The target was integration host factor from Actinomycetota.

Target sequence: MAPPQLTDAQRRAALAKAAEARRVRAEMKELLRTGSLNLSEVFERAEDEQIVANTKVFAVLISLPGFGKIKAKRLMEDLSIAENRRVRGLGDRQRAKLLEIFS

Starting antibody Fv, numbered sequentially along each chain: VH: EVQLVESGAEVKKPGASVKVSCKASGYNFKLGFIHWVRQAPGQRLEWMGWIYPNNGETKYSQKFQDRVTITRDTSASTAYMELSSLRSEDTAIYYCARRRVRLGATDPYDLQNRLKYWGQGTLVTVSS VL: QSALTQPASVSGSPGQSITISCTGTSSDIGGSNSVSWFQQHPGKAPKLMLYDVSRRRSGVSSRFSGSKSGNTASLTISGLQAEDEADYYCSSTVNGTYYVFGGGTKLTVL

Predicted complex (target, then binder):
Amino acid sequence: MAPPQLTDAQRRAALAKAAEARRVRAEMKELLRTGSLNLSEVFERAEDEQIVANTKVFAVLISLPGFGKIKAKRLMEDLSIAENRRVRGLGDRQRAKLLEIFS
Amino acid sequence: EVQLVESGAEVKKPGASVKVSCKASGYNFKLGFIHWVRQAPGQRLEWMGWIYPNNGETKYSQKFQDRVTITRDTSASTAYMELSSLRSEDTAIYYCARRRVRLGATDPYDLQNRLKYWGQGTLVTVSS
Amino acid sequence: QSALTQPASVSGSPGQSITISCTGTSSDIGGSNSVSWFQQHPGKAPKLMLYDVSRRRSGVSSRFSGSKSGNTASLTISGLQAEDEADYYCSSTVNGTYYVFGGGTKLTVL
Repeated sequence: MAPPQLTDAQRRAALAKAAEARRVRAEMKELLRTGSLNLSEVFERAEDEQIVANTKVFAVLISLPGFGKIKAKRLMEDLSIAENRRVRGLGDRQRAKLLEIFS
Repeated sequence: EVQLVESGAEVKKPGASVKVSCKASGYNFKLGFIHWVRQAPGQRLEWMGWIYPNNGETKYSQKFQDRVTITRDTSASTAYMELSSLRSEDTAIYYCARRRVRLGATDPYDLQNRLKYWGQGTLVTVSS
Repeated sequence: QSALTQPASVSGSPGQSITISCTGTSSDIGGSNSVSWFQQHPGKAPKLMLYDVSRRRSGVSSRFSGSKSGNTASLTISGLQAEDEADYYCSSTVNGTYYVFGGGTKLTVL
């Protein structure tokens, strides 16, 4: 189904929302890279920070120190986490397993 | 998991000072504000002030500003509340609580009133 | 700064709905969407139930709801249960700088 045509106000709101999401995810990536934010805190924030909840699990994992794309893909396959899974879509067992590995 | 663990109960005489600690764990201590709230027996909750551990900045309730000092030690992930010139009416349970700063906030001081995590409370008794 | 005004007590029977009001001014409730509600059982720390006027903390029953109109925020508990018996406190920010609590409401379940 084709998306509905947006008004100018709706278009500006969508662009502002997209810009905010990029800013949040850039900040989260840097905090994860430096160890200033850990995976447990990402999961806590996902309960009420929607941009965090809507972030791909893959993007979070590759931001962790020393954890690259190959390791992240392998880990997600091992835990049966779909390639495009977002943080809010993680099951309780998958979440617990990730915390065990990265704690 | 996020935890706030406060120091033990204290008994003080009028005119003394008390310093209560609040040790935080399970999150980056710099990414949230620590609030202090007290409750005298049978009374309402009273907000005393907050500290932003990232830079040490504080804000105090007008009622307490002349007697309260809130500090932190980032290396110990611990906040402190010191109340001086104690009176019997300062007998209360003193709580610390965390307010998280959302990621991407353009003004971390723009208040969000979400005190989700609380310490267990520290009873301070002021008696002669 | 002024305390927020709550009724001292409210009572209801199991299964009923009750509403606790929290009235302030334009500088706190009226000018802020940072209204929170706390439940406190005897001997326990306050527990956050709602924030941002109407958003429930994860794990809090949908029986708890919140709203705001003008300078008054409201907490509504539907399907009242015995374990809901507690003290309830509202809280708001003041001019974006300070925090204030209401006087508290004792809810009795008859």

All structures were modeled, so every effect on binding is a prediction rather than a measurement.

Step 1 changed heavy-chain Arg102 to His and Leu103 to Met, both in CDR-H3. The arginine had formed a salt bridge with target Glu20 and touched Glu49, while the leucine lay against target Met28 and Arg45. The variant was a much poorer predicted binder. His102 lost the salt bridge, and Met103 spread onto target Val24, Glu27, Leu31 and Leu37, so broader packing evidently did not ensure improvement.

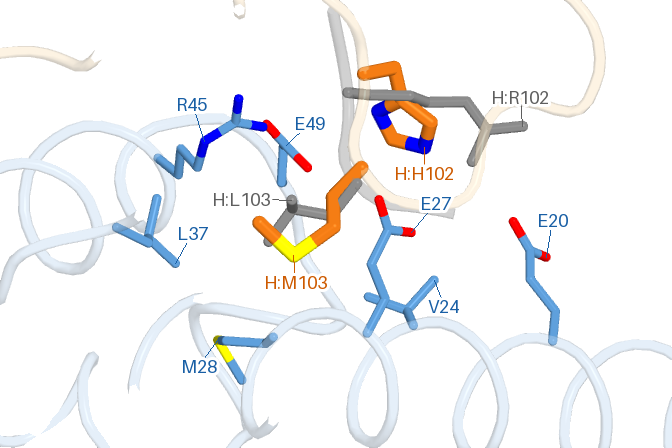
Heavy-chain Arg102 to His and Leu103 to Met are shown near target Glu20, Met28 and Glu49, with old side chains gray, new ones orange and target residues blue. Throughout, dashed lines are the polar contacts of just the one model drawn; some don't hold up in repeat predictions, and the text doesn't count them.

Step 2 changed heavy-chain Tyr27 to Asp and Gly104 to Thr. The CDR-H1 tyrosine had rested on target Glu41, and the glycine backbone had hydrogen-bonded to target Arg23 and Glu27. This pair was computed to be strongly unfavorable. No reliable binding geometry emerged. Aspartate may have repelled Glu41, or threonine may have crowded the loop's approach to the helix.

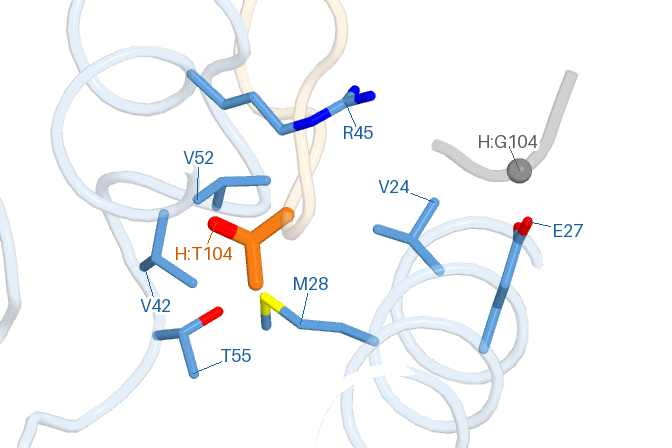
Heavy-chain Gly104 to Thr is overlaid on the earlier pose near target Val24, Glu27 and Met28.

Step 3 combined heavy-chain Glu57 to Lys and Arg102 to Pro with light-chain Arg55 to Gly. Glu57 had no persistent target contact, Arg102 paired with target Glu20, and Arg55 only grazed target Asp48. The result was a better predicted binder and became the baseline, carrying all three replacements forward. Lys57 and Gly55 made no lasting contact and Pro102 merely brushed target Arg45 and Glu49, but heavy-chain Leu103 gained packing against target Glu27. Proline may have stiffened the loop helpfully, although no replacement could be credited alone.

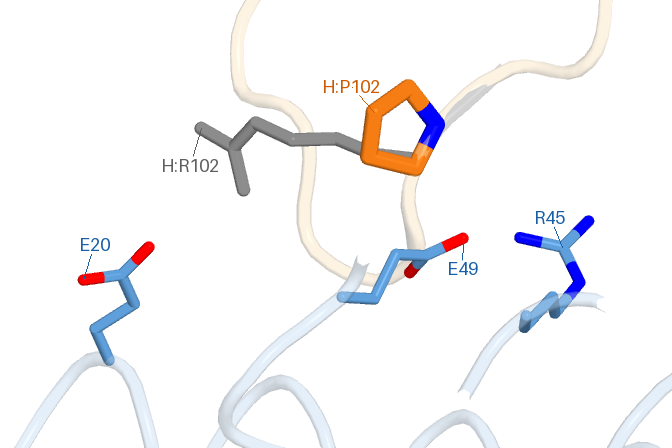
Heavy-chain Arg102 to Pro is shown with target Glu20, Arg45 and Glu49.

Step 4 changed heavy-chain Asn28 to Arg and Pro102 to Asn. Asn28 had touched target Ser36 and hydrogen-bonded to its backbone, whereas the proline made only glancing contacts. The variant was far inferior by the score. Arg28 kept the hydrogen bond and added a salt bridge to target Glu41, and Asn102 grazed target Glu27. Heavy-chain Leu103, however, lost its backbone hydrogen bond to target Glu49, suggesting that CDR-H3 had shifted.

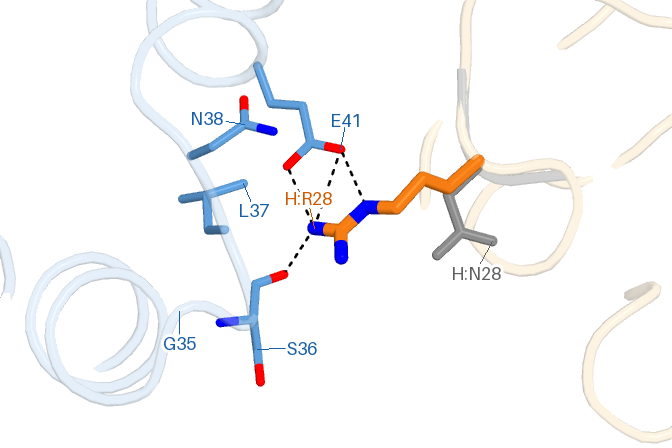
Heavy-chain Asn28 to Arg is shown near target Ser36 and Glu41, with the old binder overlaid on the new pose.

Step 5 changed heavy-chain Asn28 to Tyr, Arg100 to Tyr and Val101 to Trp. Asn28 had engaged target Ser36, Arg100 had formed salt bridges with target Glu44, Asp48 and Glu49, and the Val101 backbone had bonded to target Arg45. These replacements were computed to be highly unfavorable. The antibody could not be placed with confidence, plausibly because bulky neutral rings were ill suited to an acidic patch.

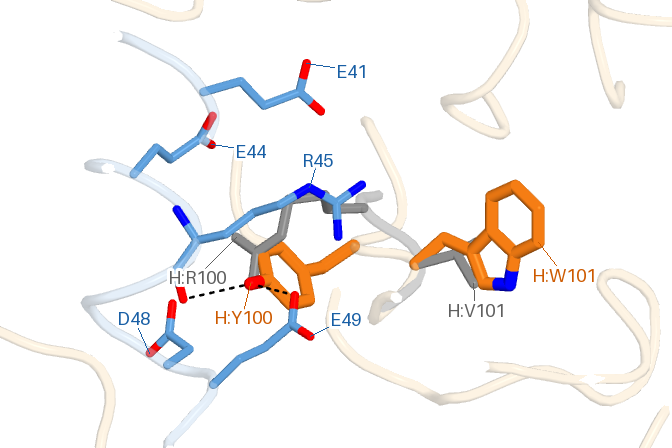
Heavy-chain Arg100 to Tyr and Val101 to Trp are shown near target Glu44, Arg45, Asp48 and Glu49.

Step 6 changed heavy-chain Asn28 to Ser, Arg100 to Ile and Pro102 to Arg. The old residues had, respectively, bonded to target Ser36, engaged the acidic patch, and brushed target Arg45 and Glu49. A poorer predicted binder resulted. Ser28 kept the Ser36 bond and Arg102 recovered the salt bridge to target Glu20, but Ile100 only skimmed the surface and heavy-chain Lys116 took over target Asp48 from heavy-chain Arg114. Losing the charge at position 100 probably outweighed the gains.

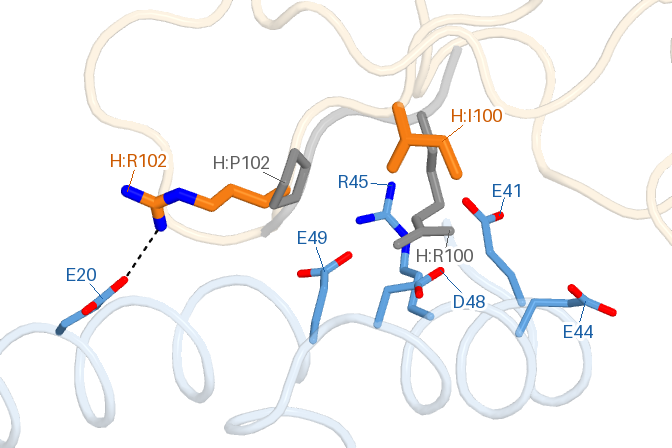
Heavy-chain Arg100 to Ile and Pro102 to Arg are shown with target Glu20, Glu44, Asp48 and Glu49.

Step 7 changed heavy-chain Leu103 to Phe and Tyr117 to His. The leucine had nestled among target Val24, Glu27, Met28 and Arg45, and the tyrosine had touched and hydrogen-bonded to target Glu44. By the score, the variant was inferior. Phe103 also reached target Leu31, Leu37 and Val52, but heavy-chain Gly104 lost its bond to target Arg23 and His117 no longer hydrogen-bonded to Glu44. The larger ring may have displaced the neighboring backbone.

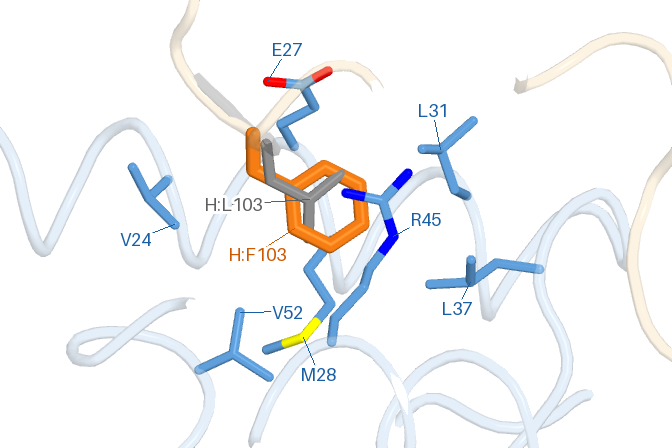
Heavy-chain Leu103 to Phe is shown among target Val24, Met28, Leu31, Leu37 and Val52.

Step 8 changed heavy-chain Asn28 to Pro, Arg100 to Ser and Arg114 to Tyr. Asn28 had contacted target Ser36, Arg100 the acidic patch, and Arg114 target Asp48 through a salt bridge. The combination was a far poorer predicted binder. Its placement was uncertain, perhaps because both positive charges facing Asp48 were gone.

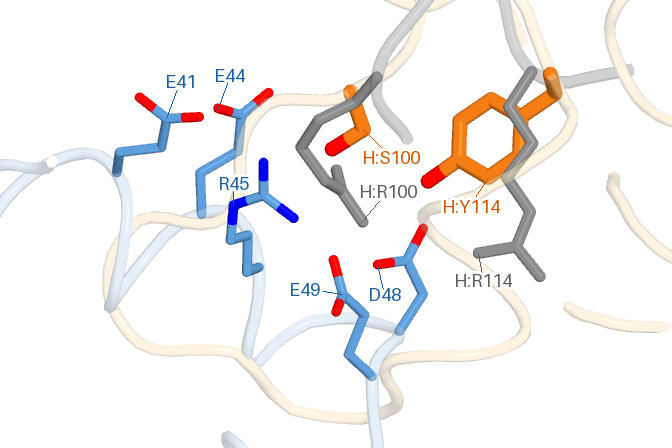
Heavy-chain Arg100 to Ser and Arg114 to Tyr are overlaid on the earlier pose near target Glu44, Asp48 and Glu49.

Step 9 changed heavy-chain Leu103 to Tyr and Tyr117 to Asn, at positions that had contacted the target's Met28 pocket and Glu44, respectively. The computed effect was very unfavorable. No dependable complex was obtained. A large ring bearing a hydroxyl may have fitted poorly in the mostly nonpolar pocket, though the shorter Asn117 could also have contributed.

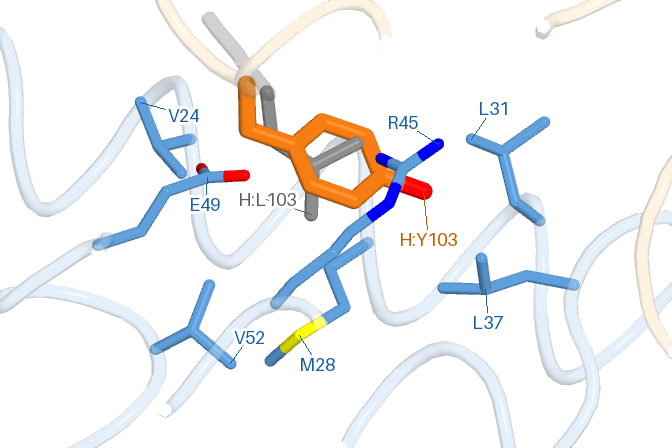
Heavy-chain Leu103 to Tyr is shown near target Val24, Met28, Leu31 and Leu37.

Step 10 changed heavy-chain Leu103 to Ser and Arg114 to Thr, exchanging the residue beside target Met28 and a charged partner of target Asp48. The variant was greatly inferior by the score. The binding mode was unresolved, and these small polar residues could presumably supply neither the packing nor the salt bridge.

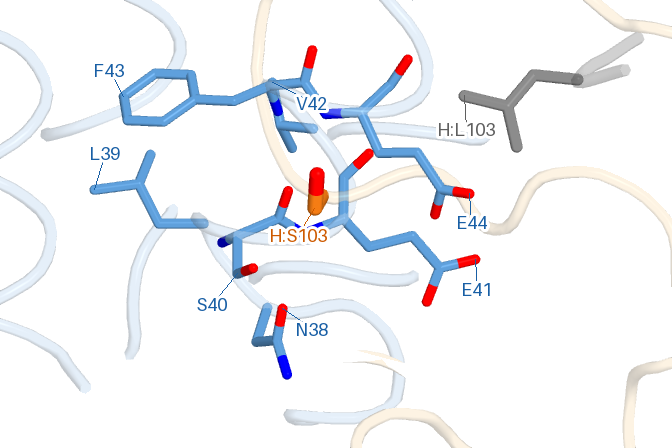
Heavy-chain Leu103 to Ser is overlaid on the earlier pose, with target Asn38 through Glu44 drawn.

Step 11 changed heavy-chain Arg98 to His and Leu103 to Val. Arg98 had formed a salt bridge with target Glu44, and Leu103 had occupied the Met28 pocket. The pair was computed to be unfavorable. His98 had no stable partner, while Val103 kept the leucine's contacts and added target Val52. The lost salt bridge or a subtly altered pocket fit might have mattered, but the contacts did not settle which.

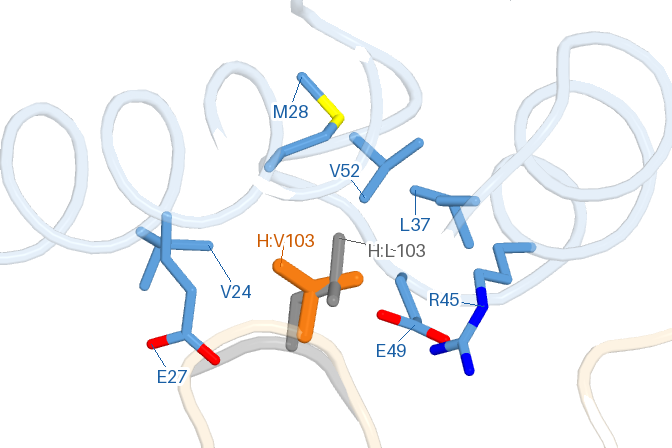
Heavy-chain Leu103 to Val is shown with target Val24, Met28, Arg45 and Val52.

Step 12 combined heavy-chain Gly104 to Ala and Lys116 to Arg with light-chain Ser58 to Asp. Gly104 had bonded to target Arg23 and Glu27, Lys116 had paired with target Glu47, and Ser58 had rested against that same glutamate. This produced a much poorer predicted binder. Arg116 preserved the salt bridge, but Asp58 placed a negative charge beside Glu47. Ala104 touched target Val24 without the glycine's hydrogen bonds, and heavy-chain Leu103 left target Glu27, suggesting that even a methyl group disturbed the loop.

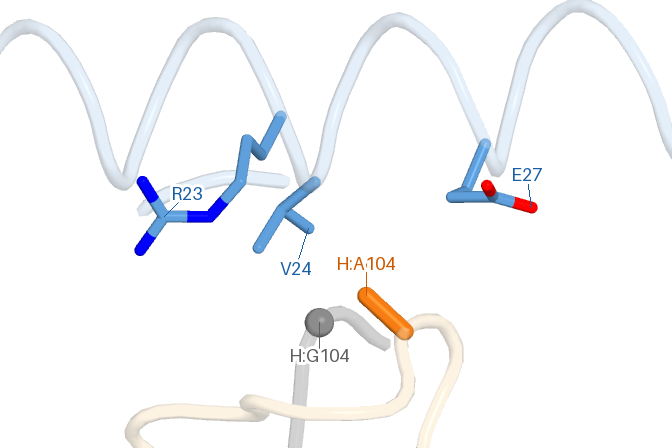
Heavy-chain Gly104 to Ala is shown with target Arg23, Val24 and Glu27.

Step 13 changed heavy-chain Tyr117 to Gly and light-chain Tyr51, a framework residue, to Lys. The tyrosines had contacted target Glu44 and Asp48, respectively. The variant was about equal by the score, and the baseline was retained. Gly117 lost contact, Lys51 still touched Asp48, and heavy-chain Leu103 left target Glu27. Either Tyr117 was dispensable or a positive charge near Asp48 offset its loss.

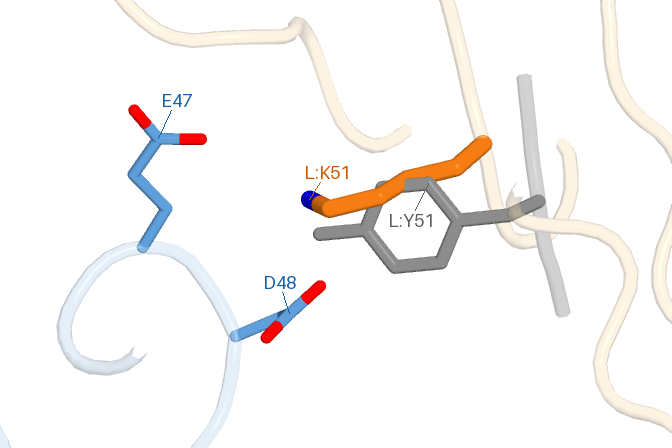
Light-chain Tyr51 to Lys is shown beside target Glu47 and Asp48.

Step 14 combined heavy-chain Gly26 to Asp and Leu103 to Met with light-chain Tyr51 to Val. Gly26 had no regular partner, Leu103 sat against target Met28, and Tyr51 touched target Asp48. The variant was inferior by the score. Met103 again packed more widely, but Asp26 approached the like-charged target Glu41 and Val51 lost contact. Heavy-chain Arg98 also lost its salt bridge to target Glu44, and heavy-chain Arg100 those to Asp48 and Glu49, so weaker charge pairing was a plausible cause.

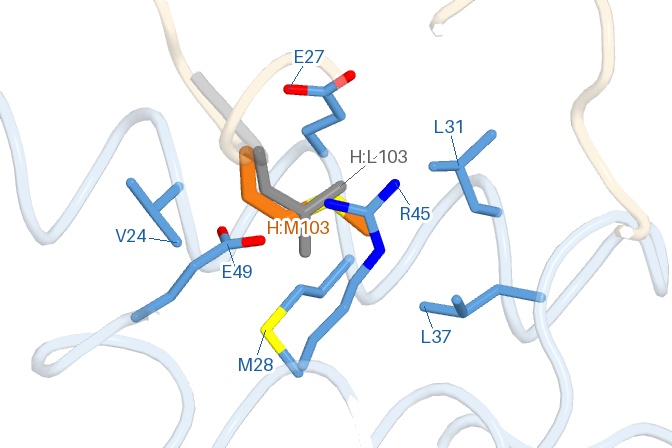
Heavy-chain Leu103 to Met is shown among target Val24, Met28, Leu31 and Leu37.

Step 15 combined heavy-chain Leu103 to Val and Gly104 to Lys with light-chain Tyr51 to His. The originals had engaged the target's Met28 pocket, Arg23 and Glu27, and Asp48, respectively. Together the replacements were computed to be strongly unfavorable. The model gave no trustworthy arrangement. Since a variant with Val103 had held its pose in step 11, the long side chain at position 104 was the likelier obstacle.

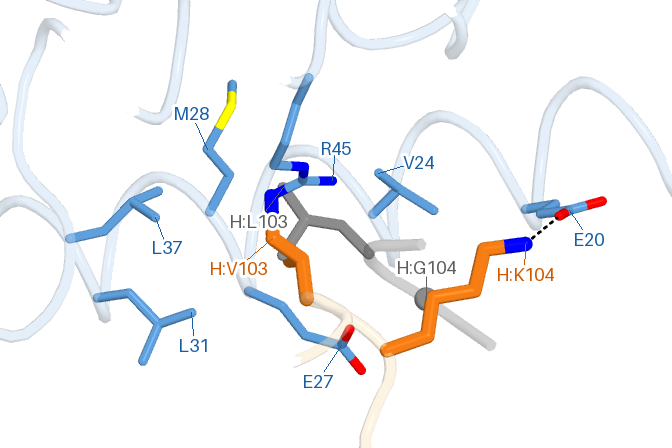
Heavy-chain Leu103 to Val and Gly104 to Lys are shown near target Val24, Glu27 and Met28.

Step 16 changed heavy-chain Arg98 to Tyr and Thr106 to Ile. Arg98 had paired with target Glu44, and Thr106 had only grazed target Arg23. The variant was superior by the score, and both replacements entered the baseline. Tyr98 made no consistent contact, while Ile106 settled against Arg23, possibly along the nonpolar part of its side chain. Heavy-chain Lys116 now also paired with Glu44. The Arg98 salt bridge thus appeared dispensable, although the two replacements were not separated.

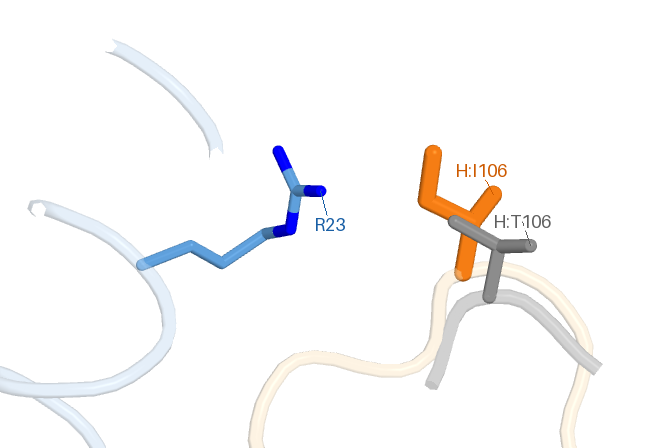
Heavy-chain Thr106 to Ile is shown beside target Arg23.

Step 17 changed heavy-chain Arg100 to His, Gly104 to Val and Arg114 to Lys. The arginines had engaged the target's acidic patch, and the glycine had bonded to target Arg23 and Glu27. The outcome was a far poorer predicted binder. No convincing pose remained. Lysine preserved a charge, but the mostly neutral histidine and the branched valine probably undermined separate parts of the interface.

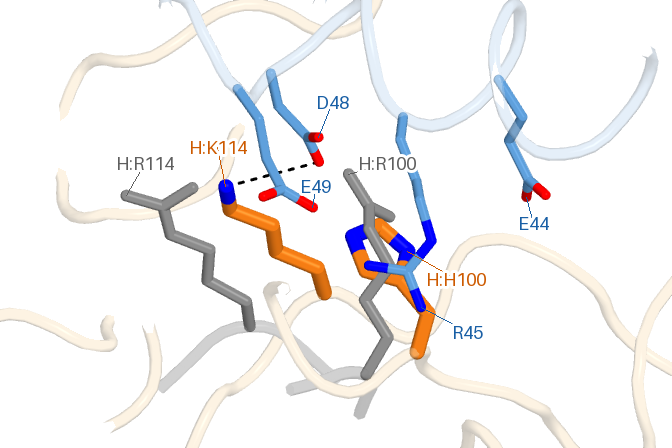
Heavy-chain Arg100 to His and Arg114 to Lys are shown near target Glu44, Asp48 and Glu49.

The best design came from step 16 and was a better predicted binder than the start, with a moderately confident interface. It carried heavy-chain Glu57 to Lys, Arg98 to Tyr, Arg102 to Pro and Thr106 to Ile, together with light-chain Arg55 to Gly.

Final sequence: VH: EVQLVESGAEVKKPGASVKVSCKASGYNFKLGFIHWVRQAPGQRLEWMGWIYPNNGKTKYSQKFQDRVTITRDTSASTAYMELSSLRSEDTAIYYCAYRRVPLGAIDPYDLQNRLKYWGQGTLVTVSS VL: QSALTQPASVSGSPGQSITISCTGTSSDIGGSNSVSWFQQHPGKAPKLMLYDVSGRRSGVSSRFSGSKSGNTASLTISGLQAEDEADYYCSSTVNGTYYVFGGGTKLTVL

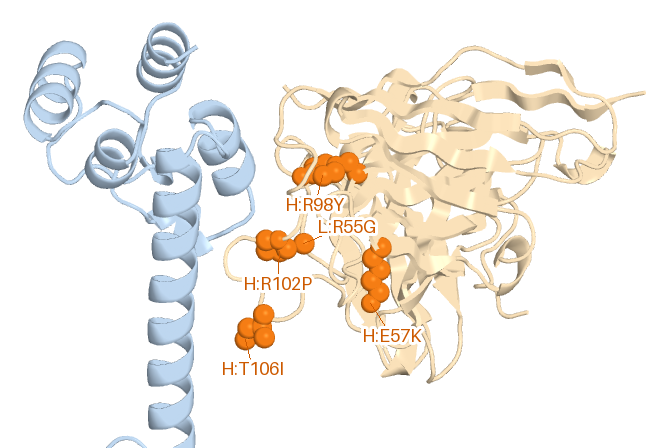
The final complex is shown with the target pale blue, the binder pale orange and side chains that differ from the start as orange spheres.

Overall, the predictions favored positive side chains facing target Glu44, Glu47, Asp48 and Glu49, supplied by heavy-chain Arg100, Arg114 and Lys116. They also favored a medium-sized aliphatic residue, heavy-chain Leu103, against target Met28, followed by Gly104, whose backbone bonded to target Arg23 and Glu27. Heavy-chain Tyr27 and Asn28 held the edge at target Glu41 and Ser36, while heavy-chain Pro102 and nonpolar Ile106 accompanied the improvements. The computed results argued against any side chain at heavy-chain position 104, neutral residues at 100, and larger, smaller or polar residues at 103, as well as acidic residues near target Glu41 or Glu47. Because every step combined replacements, these preferences remained inferences.